# Side-chain changes in a minibinder against a peptidase MA-like domain

The target is a peptidase MA-like domain-containing protein from Pseudomonadota. Its site combines a hydrophobic N-terminal helix with a region bordered by loops and further helices. The 72-residue binder meets it with two helices and their connecting loop.

Target sequence: MKIIILFILIFQFSQVNADEIYNLIKIPNLEIYKLKNENNIRYLNAKGDFKIGVDDNITCNKTNQENLNTKFPTIERNIKRYNSKFLKKINLKYVVFCEGLFISNINTGGIPDNKNRTLILDINFNEKYFERMIHHEIFHMIQNSYEDDFNDQKFSLFNNSDFEYAECSTCSDRLNLDLYENTNGFLTEYSKSIPSEDMAEIFSFLMVNKNLIEEKIKNDSILNNKVNFIKLNISKIDENIL

Starting binder: SIIEEIIKELEEDLEEAEEMIKEIEGELKRVKEHGFPGSRDGIAWIINKTRLLKMLKILRKILKEMIAILKS

Predicted structure:
């Protein structure tokens, strides 16, 4: 017991918080894919495979040009939903493409890197969720710039008093991204993970299928309150996004 | 004896370390099988769990060597 206790104490000093992780993201060998567009986003792609971040835990492969050219129209259509003024407010300037994005061998759709004004996207992320995932990641950049308006503790008060989120987004088995057929305050299982993911899921569905969400809230008062909260606070930033 | 008491304490620590390793490997496997869209806390959690797992495996090796020395 004593050695294991000392070990746990030593590990606490070695933990890395989210801000420290993003300070170590420096992607080598980026190529310009597209610079000129209406919203001033600069699109870049990985020219070589990379390992970056703490302990080289963030890995991704270079883009195949034909694959990127095939996927880009869908990506650009979704990113164009955000005008240049809004993108400046949320500190997003670069979109970086790579193939097979992993954190310690666990696949992720994207990395919202606020420090570098960059969204890193795995262009091979599961097609079922890919378009919505783009907006889900952009919401994390929105919230990072507007934490007081999208406050986790205040948002959690919409839920029934007997509900508890998990400690972190990946700490539980609440990982399913499919829309519930019959909602009960949440759009997906993943929405139940933490407040910020709950908000990101709502925002992402509002961006890709607003009419469906408007139908869901008719019989779901908790979800209705959450959706109205997201709509109100987004409109304070820019009335044309939702 | 004092040596026997030290061995017992080390064996208890080894058992706890092995239980923690198994739990962390299960947690990481669960997320690996699903993937996730991306989140700041989720990325940090994965990195810290991976670091903890590596450190625990080193501790496990050290505890096994200490026990073997004391039993020899």
């Amino acid at each position: 017991m004593k050695i294991i206790i000392l070990f746990i104490l030593i590990f606490q000093f070695s933990q890395v918080n989210a801000d420290e992780i993003y300070n170590l993201i420096k992607i080598p060998n980026l190529e310009i894919y597209k610079l000129k567009n209406e919203n001033n986003i600069r699109y870049l792609n990985a020219k070589g495979d990379f390992k970056i971040g703490v302990d080289d835990n963030i890995t991704c492969n270079k883009t195949n040009q034909e694959n990127l050219n095939t996927k880009f129209p869908t990506i650009e259509r979704n990113i164009k939903r955000y005008n240049s003024k809004f993108l400046k407010k949320i500190n997003l300037k670069y979109v970086v493409f790579c193939e097979g994005l992993f954190i310690s061998n666990i696949n992720t759709g994207g990395i919202p890197d606020n420090k570098n004004r960059t969204l890193i996207l795995d262009i091979n992320f599961n097609e079922k969720y890919f378009e919505r995932m783009i907006h889900h990641e952009i919401f994390h950049m929105i919230q990072n710039s507007y934490e007081d308006d999208f406050n986790d503790q205040k948002f959690s008060l919409f839920n029934n008093s007997d509900f508890e989120y998990a400690e972190c987004s990946t700490c539980s088995d609440r990982l399913n991204l499919d829309l519930y057929e019959n909602t009960n305050g949440f759009l997906t299982e993943y929405s139940k993970s933490i407040p910020s993911e709950d908000m990101a899921e709502i925002f992402s569905f509002l961006m890709v299928n607003k009419n469906l969400i408007e139908e869901k809230i008719k019989n779901d008062s908790i979800l209705n309150n959450k959706v109205n909260f997201i709509k109100l606070n987004i409109s304070k930033i820019d009335e044309n996004i939702l | 004896s004092i040596i026997e008491e030290i061995i017992k304490e080390l064996e208890e620590d080894l058992e706890e370390a092995e239980e923690m390793i198994k739990e962390i490997e299960g947690e990481l496997k669960r997320v690996k099988e699903h993937g996730f869209p991306g989140s700041r806390d989720g990325i940090a959690w994965i990195i810290n769990k991976t670091r903890l797992l590596k450190m625990l495996k080193i501790l496990r090796k050290i505890l096994k060597e200490m026990i073997a020395i004391l039993k020899s």

Nothing here was assayed, and all structures and effects on binding are model predictions. Each variant is built on, and compared with, the incumbent, the best design so far. Mutations always refer to the binder.

## Helix 1 and the start of helix 2

The first variant combines E12L and D41E. Binder E12 has no steady contact, while D41 packs against target C168 and S169 and hydrogen-bonds to S169. The computed effect is strongly negative for binding, and no reliable pose emerges. A longer acid may misplace the bonds to S169, although E12L could also contribute.

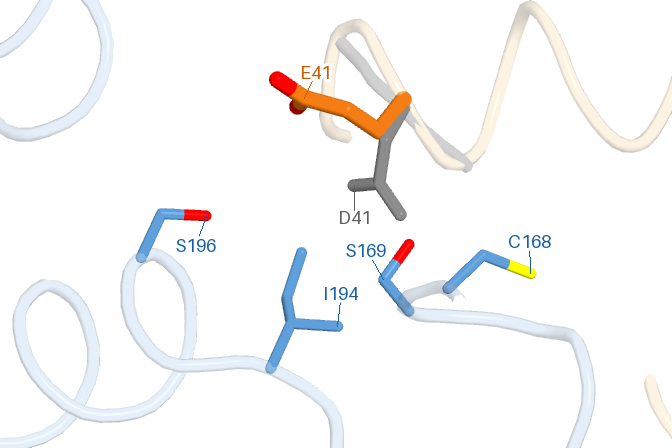
D41E is shown near target C168, S169 and I194, with the old side chain gray, the new one orange and target residues blue. In every panel, a dashed line is a polar contact in that particular model; the discussion ignores those that don't recur across predictions.

E12R comes with R30A, at an arginine that hydrogen-bonds to the backbone of target T170 and S172 and lies against S172, D173 and L175. If the binder takes on both, its engagement is predicted to be impaired. The pose becomes uncertain. Alanine cannot supply those side-chain bonds, a plausible but unisolated cause.

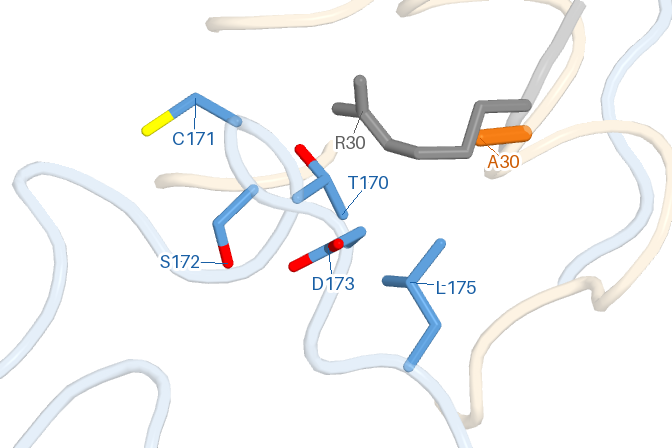
R30A is shown with target T170, S172, D173 and L175.

D13E alters a residue that bonds to the backbone of target I3 and touches I4, and W45D replaces a ring resting on target C168, T170 and C171. With both in place, predicted binding is about the same, and the incumbent stays. E13 bonds to the backbone of I3 and I4, and D45 retains C168 and bonds to T170, while binder R30 loses S172 and D173. Gains and losses may cancel, and the tryptophan appears dispensable.

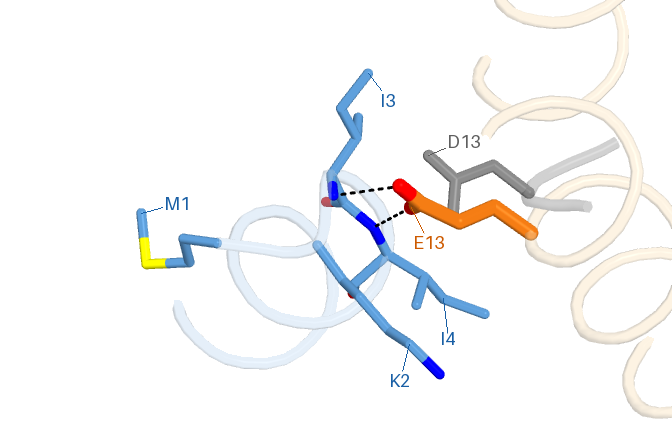
D13E is shown with target K2, I3 and I4.

## Helix 2 and the connecting loop

N48D and L56Y are paired. Binder N48 contacts target Q15 and V16, bonding to the V16 backbone, and L56 touches target F7. This variant is predicted to be a much weaker binder, without a dependable pose. Aspartate lacks the amide's hydrogen-bond donor, and tyrosine may crowd F7, so either could be responsible.

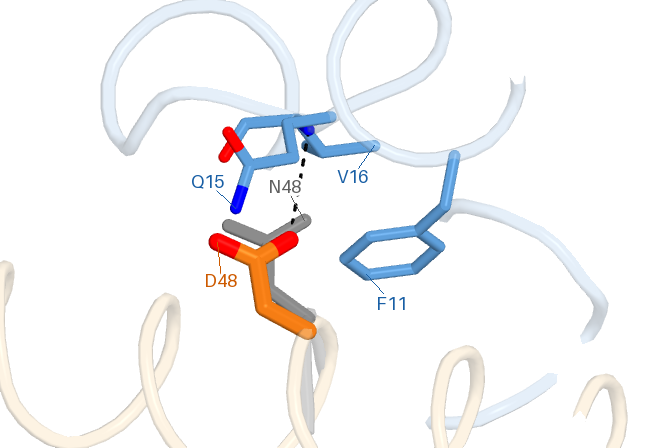
N48D is shown with target F11, Q15 and V16.

D41F and G42L change neighbors that both hydrogen-bond to target S169, the glycine through its backbone. The computed result is strongly negative for binding, with no clear placement of the binder. Phenylalanine cannot reproduce the aspartate's bonds, and leucine probably obstructs a close backbone approach.

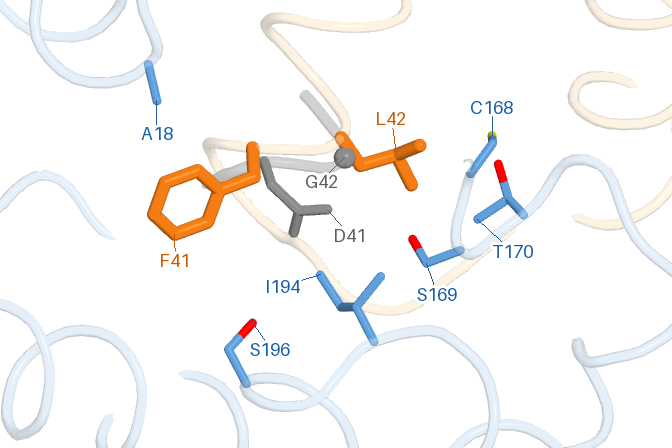
D41F and G42L are shown with target C168, S169, T170 and I194.

G38Y accompanies R51T. The backbone of binder G38 bonds to target T108, E137 and H140, while R51 bonds to the target S14 backbone, touches V16 and V54, and forms a salt bridge with D55. With these mutations, engagement is expected to be severely impaired. No convincing pose results. The glycine's position probably leaves little room for a ring, although the shortening at 51 may also matter.

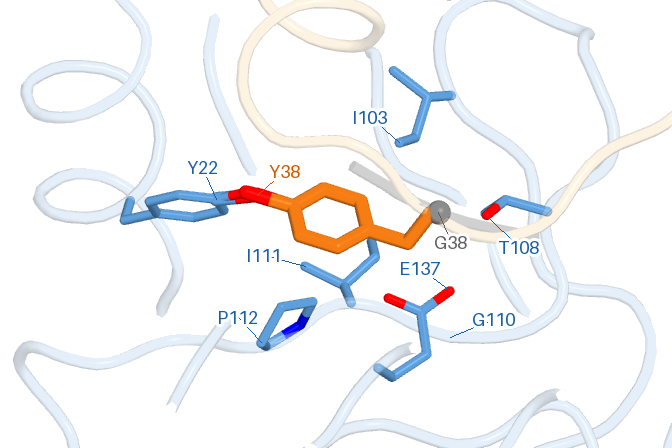
G38Y is shown with target T108, G110, I111 and E137.

E9D shortens a residue that only grazes target M1. F36Y adds a hydroxyl to a ring that contacts target I106, T108 and T170, at a position whose backbone bonds to N107, T108 and G109. With both in place, predicted binding is far weaker than the incumbent's, and the pose is unresolved. Since E9 is peripheral, a poorly accommodated hydroxyl is the likelier explanation.

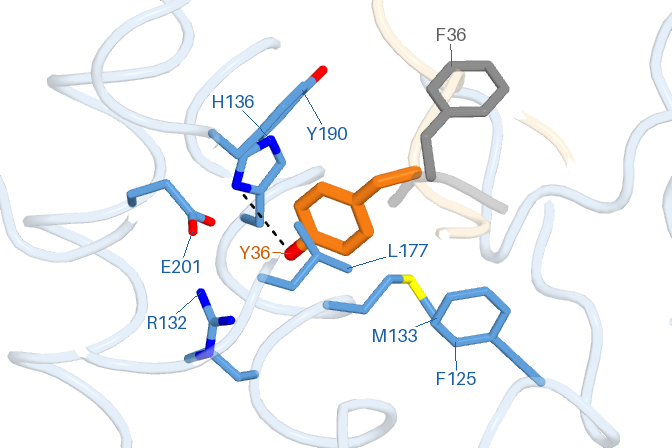
F36Y is shown with target F125, H136, L177 and Y190.

A44Q enlarges a residue in faint contact with target V16, A18 and I21, and I46M replaces one packed against target I103 and I106. The variant is modelled as a much weaker binder and cannot be placed with confidence. Glutamine may be too long and polar for its nonpolar surroundings, or flexible methionine may fit less well than branched isoleucine.

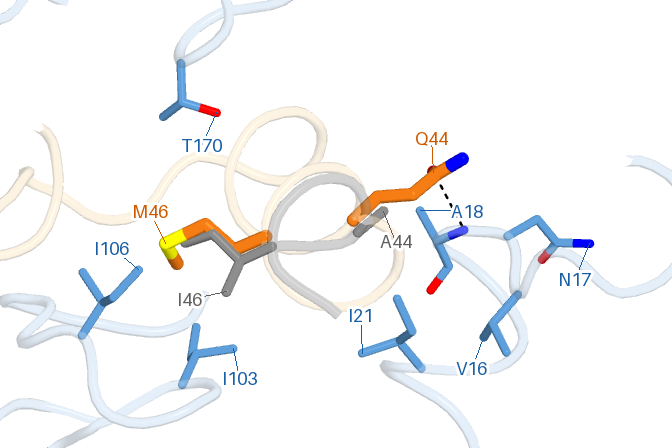
A44Q and I46M are shown with target A18, I21, I103 and I106.

K32M changes a contact with target I106, and F36K replaces the ring beside target I106, T108 and T170. The computed outcome is strongly negative for binding. No trustworthy pose is obtained. A charge in place of the packed ring is probably costly, but its effect cannot be separated from that of K32M.

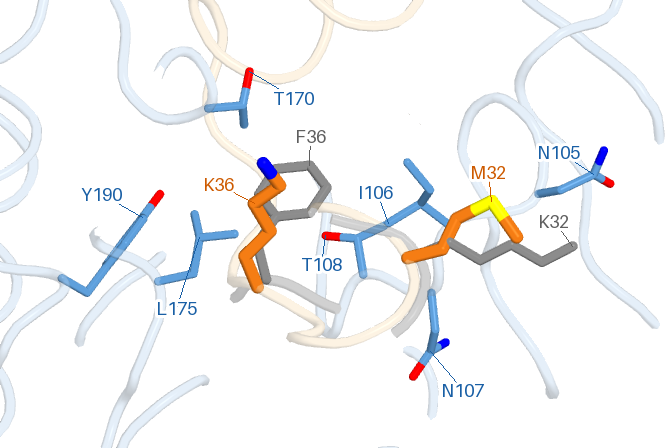
F36K and K32M are shown with target I106, T108, T170 and L175.

## Around the loop and along helix 2

K29Q is combined with R40F. Binder K29 has no lasting contact, whereas R40 touches target A18 and Y22 and forms a salt bridge with D19. If the binder takes on both, its engagement is predicted to be enhanced, and this variant becomes the incumbent. Q29 still makes no steady contact. F40 packs against target Y22, P112 and H140, and binder S39 also reaches H140. Packing among these rings probably outweighs the lost salt bridge, although R40F is not tested alone.

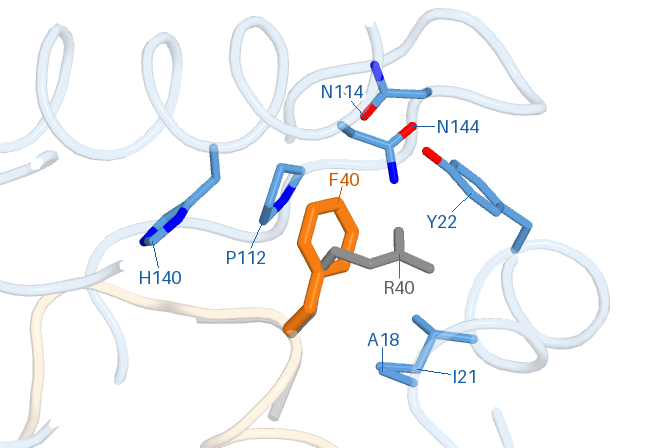
R40F is shown with target Y22, P112, H140 and N144.

G35A adds a methyl group to a loop residue that just brushes target N107. With it in place, predicted binding is stronger, and the mutation is carried forward. A35 packs against target F125 and Y129, while binder K32 and F36 lose I106 and F36 loses its backbone bond to N107. The gain belongs to this single mutation, probably through the new nonpolar contact and perhaps a less flexible loop.

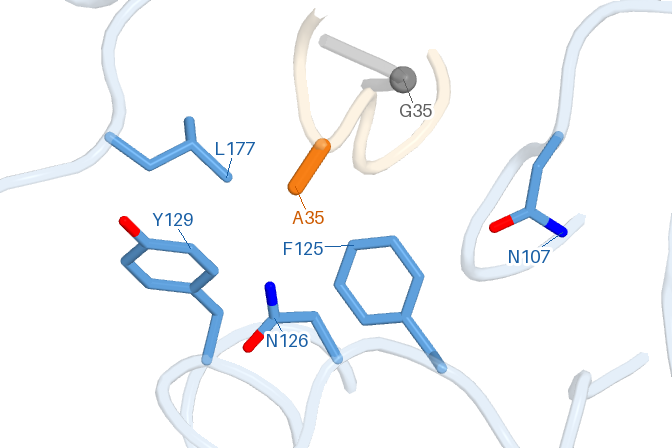
G35A is shown with target N107, F125 and Y129.

R51Y removes the arginine's bond to the target S14 backbone and its salt bridge with D55. The variant is predicted to be an equivalent binder, so the incumbent remains. Y51 rests against target F11, and this aromatic packing may offset the lost polar contacts. The salt bridge thus appears replaceable.

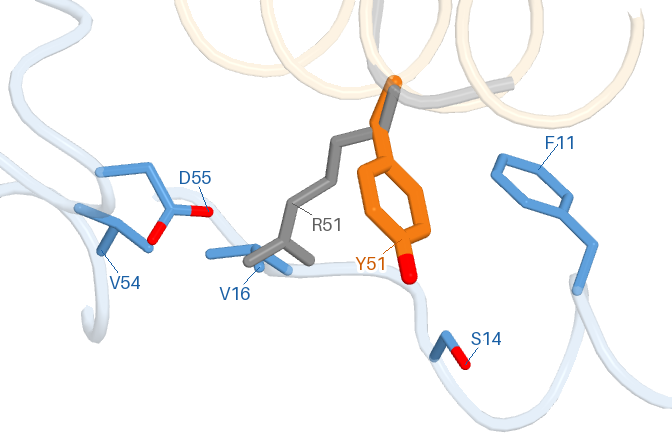
R51Y is shown with target F11, S14 and D55.

A44V and W45H alter adjacent residues, the alanine touching target A18 and the tryptophan C168 and T170. The computed effect is positive for binding, and both join the incumbent. V44 reaches I21 as well as A18, while H45 retains only C168. Binder E27 gains target C171, and V31 gains L175 as R30 loses it. Compact, nonpolar valine may suit a space that glutamine does not, but the two mutations share the credit.

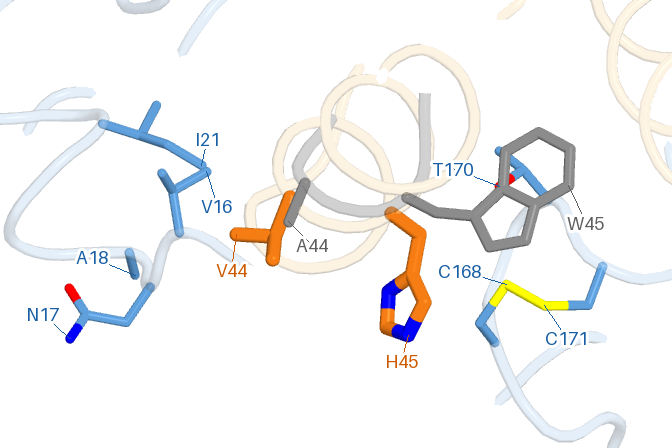
A44V and W45H are shown with target A18, I21, C168 and T170.

P37I is paired with F40S. Binder P37 makes backbone bonds to target G109 and G110 and packs against H136, L177 and Y190, while F40 contacts target Y22, P112, H140 and N144. With these changes, engagement is expected to be greatly impaired. I37 finds target F125, M133 and E137 and bonds to Y190, but loses the bonds to both glycines. S40 keeps only Y22. The lost backbone pairing and ring packing probably outweigh the new contacts.

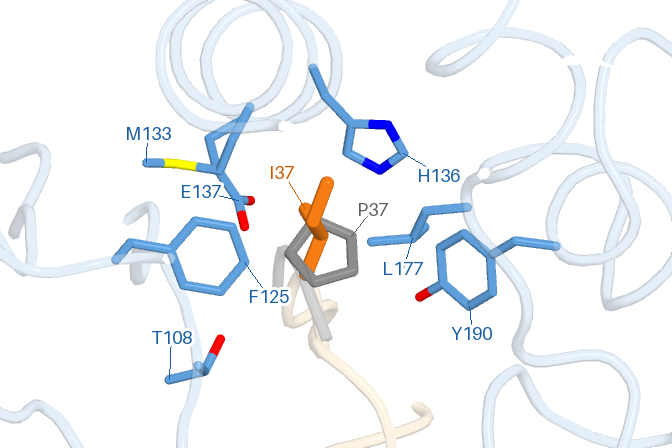
P37I is shown with target F125, M133, H136, L177 and Y190.

K32L changes a residue that now only skims target N105 and I106. F36L replaces the ring on target T108 and T170, at a position backbone-bonded to G109. With both in place, predicted binding is weaker, and the incumbent stands. L32 remains marginal. L36 keeps the G109 bond but packs against L175 and Y190 instead, and binder P37 loses its own bond to G109. Together with the tyrosine and lysine variants, this suggests a need for phenylalanine's flat, nonpolar shape.

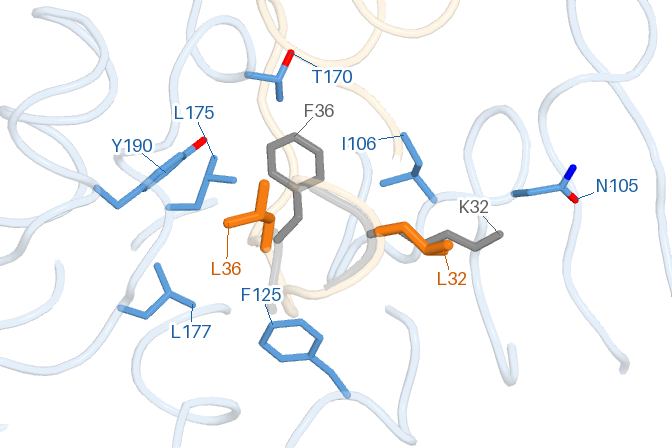
F36L and K32L are shown with target I106, T170, L175 and Y190.

## What the target favors

The best design carries K29Q, G35A, R40F, A44V and W45H. It has a confidently modelled interface and is predicted to bind far better than the start.

Final binder: SIIEEIIKELEEDLEEAEEMIKEIEGELQRVKEHAFPGSFDGIVHIINKTRLLKMLKILRKILKEMIAILKS

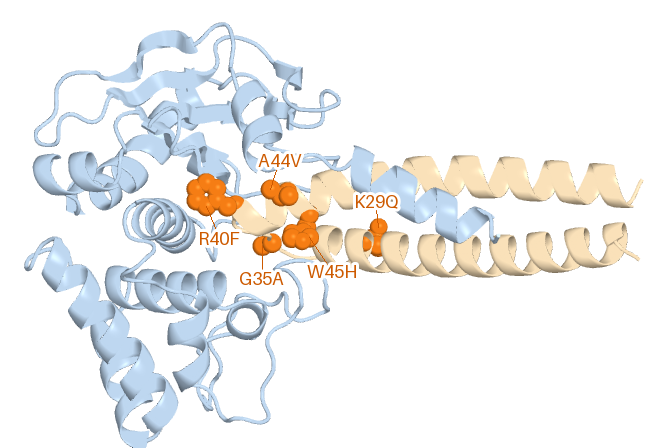
The final complex is shown with the target pale blue, the binder pale orange and the changed side chains as orange spheres.

The predictions favor an interface centered on the binder's loop and the start of helix 2. They support alanine at 35 against target F125 and Y129, phenylalanine at 36, and P37 and G38 for backbone bonds to target T108 through G110. They also favor an aromatic ring at 40 among target Y22, P112 and H140, a short acid at 41 and glycine at 42 beside target S169, and a compact hydrophobe at 44 against target A18 and I21.

Farther along, binder I43, I46 and I47 pack on target I103, N48 bonds to the target V16 backbone, and L52, M55, L56 and L59 cover target F7. Positions 13, 45 and 51 appear more tolerant. The predictions argue against bulk at 38, 41 or 42, against replacing F36 or P37, and against a small polar residue at 40. These cautions rest on paired mutations, so each is an inference.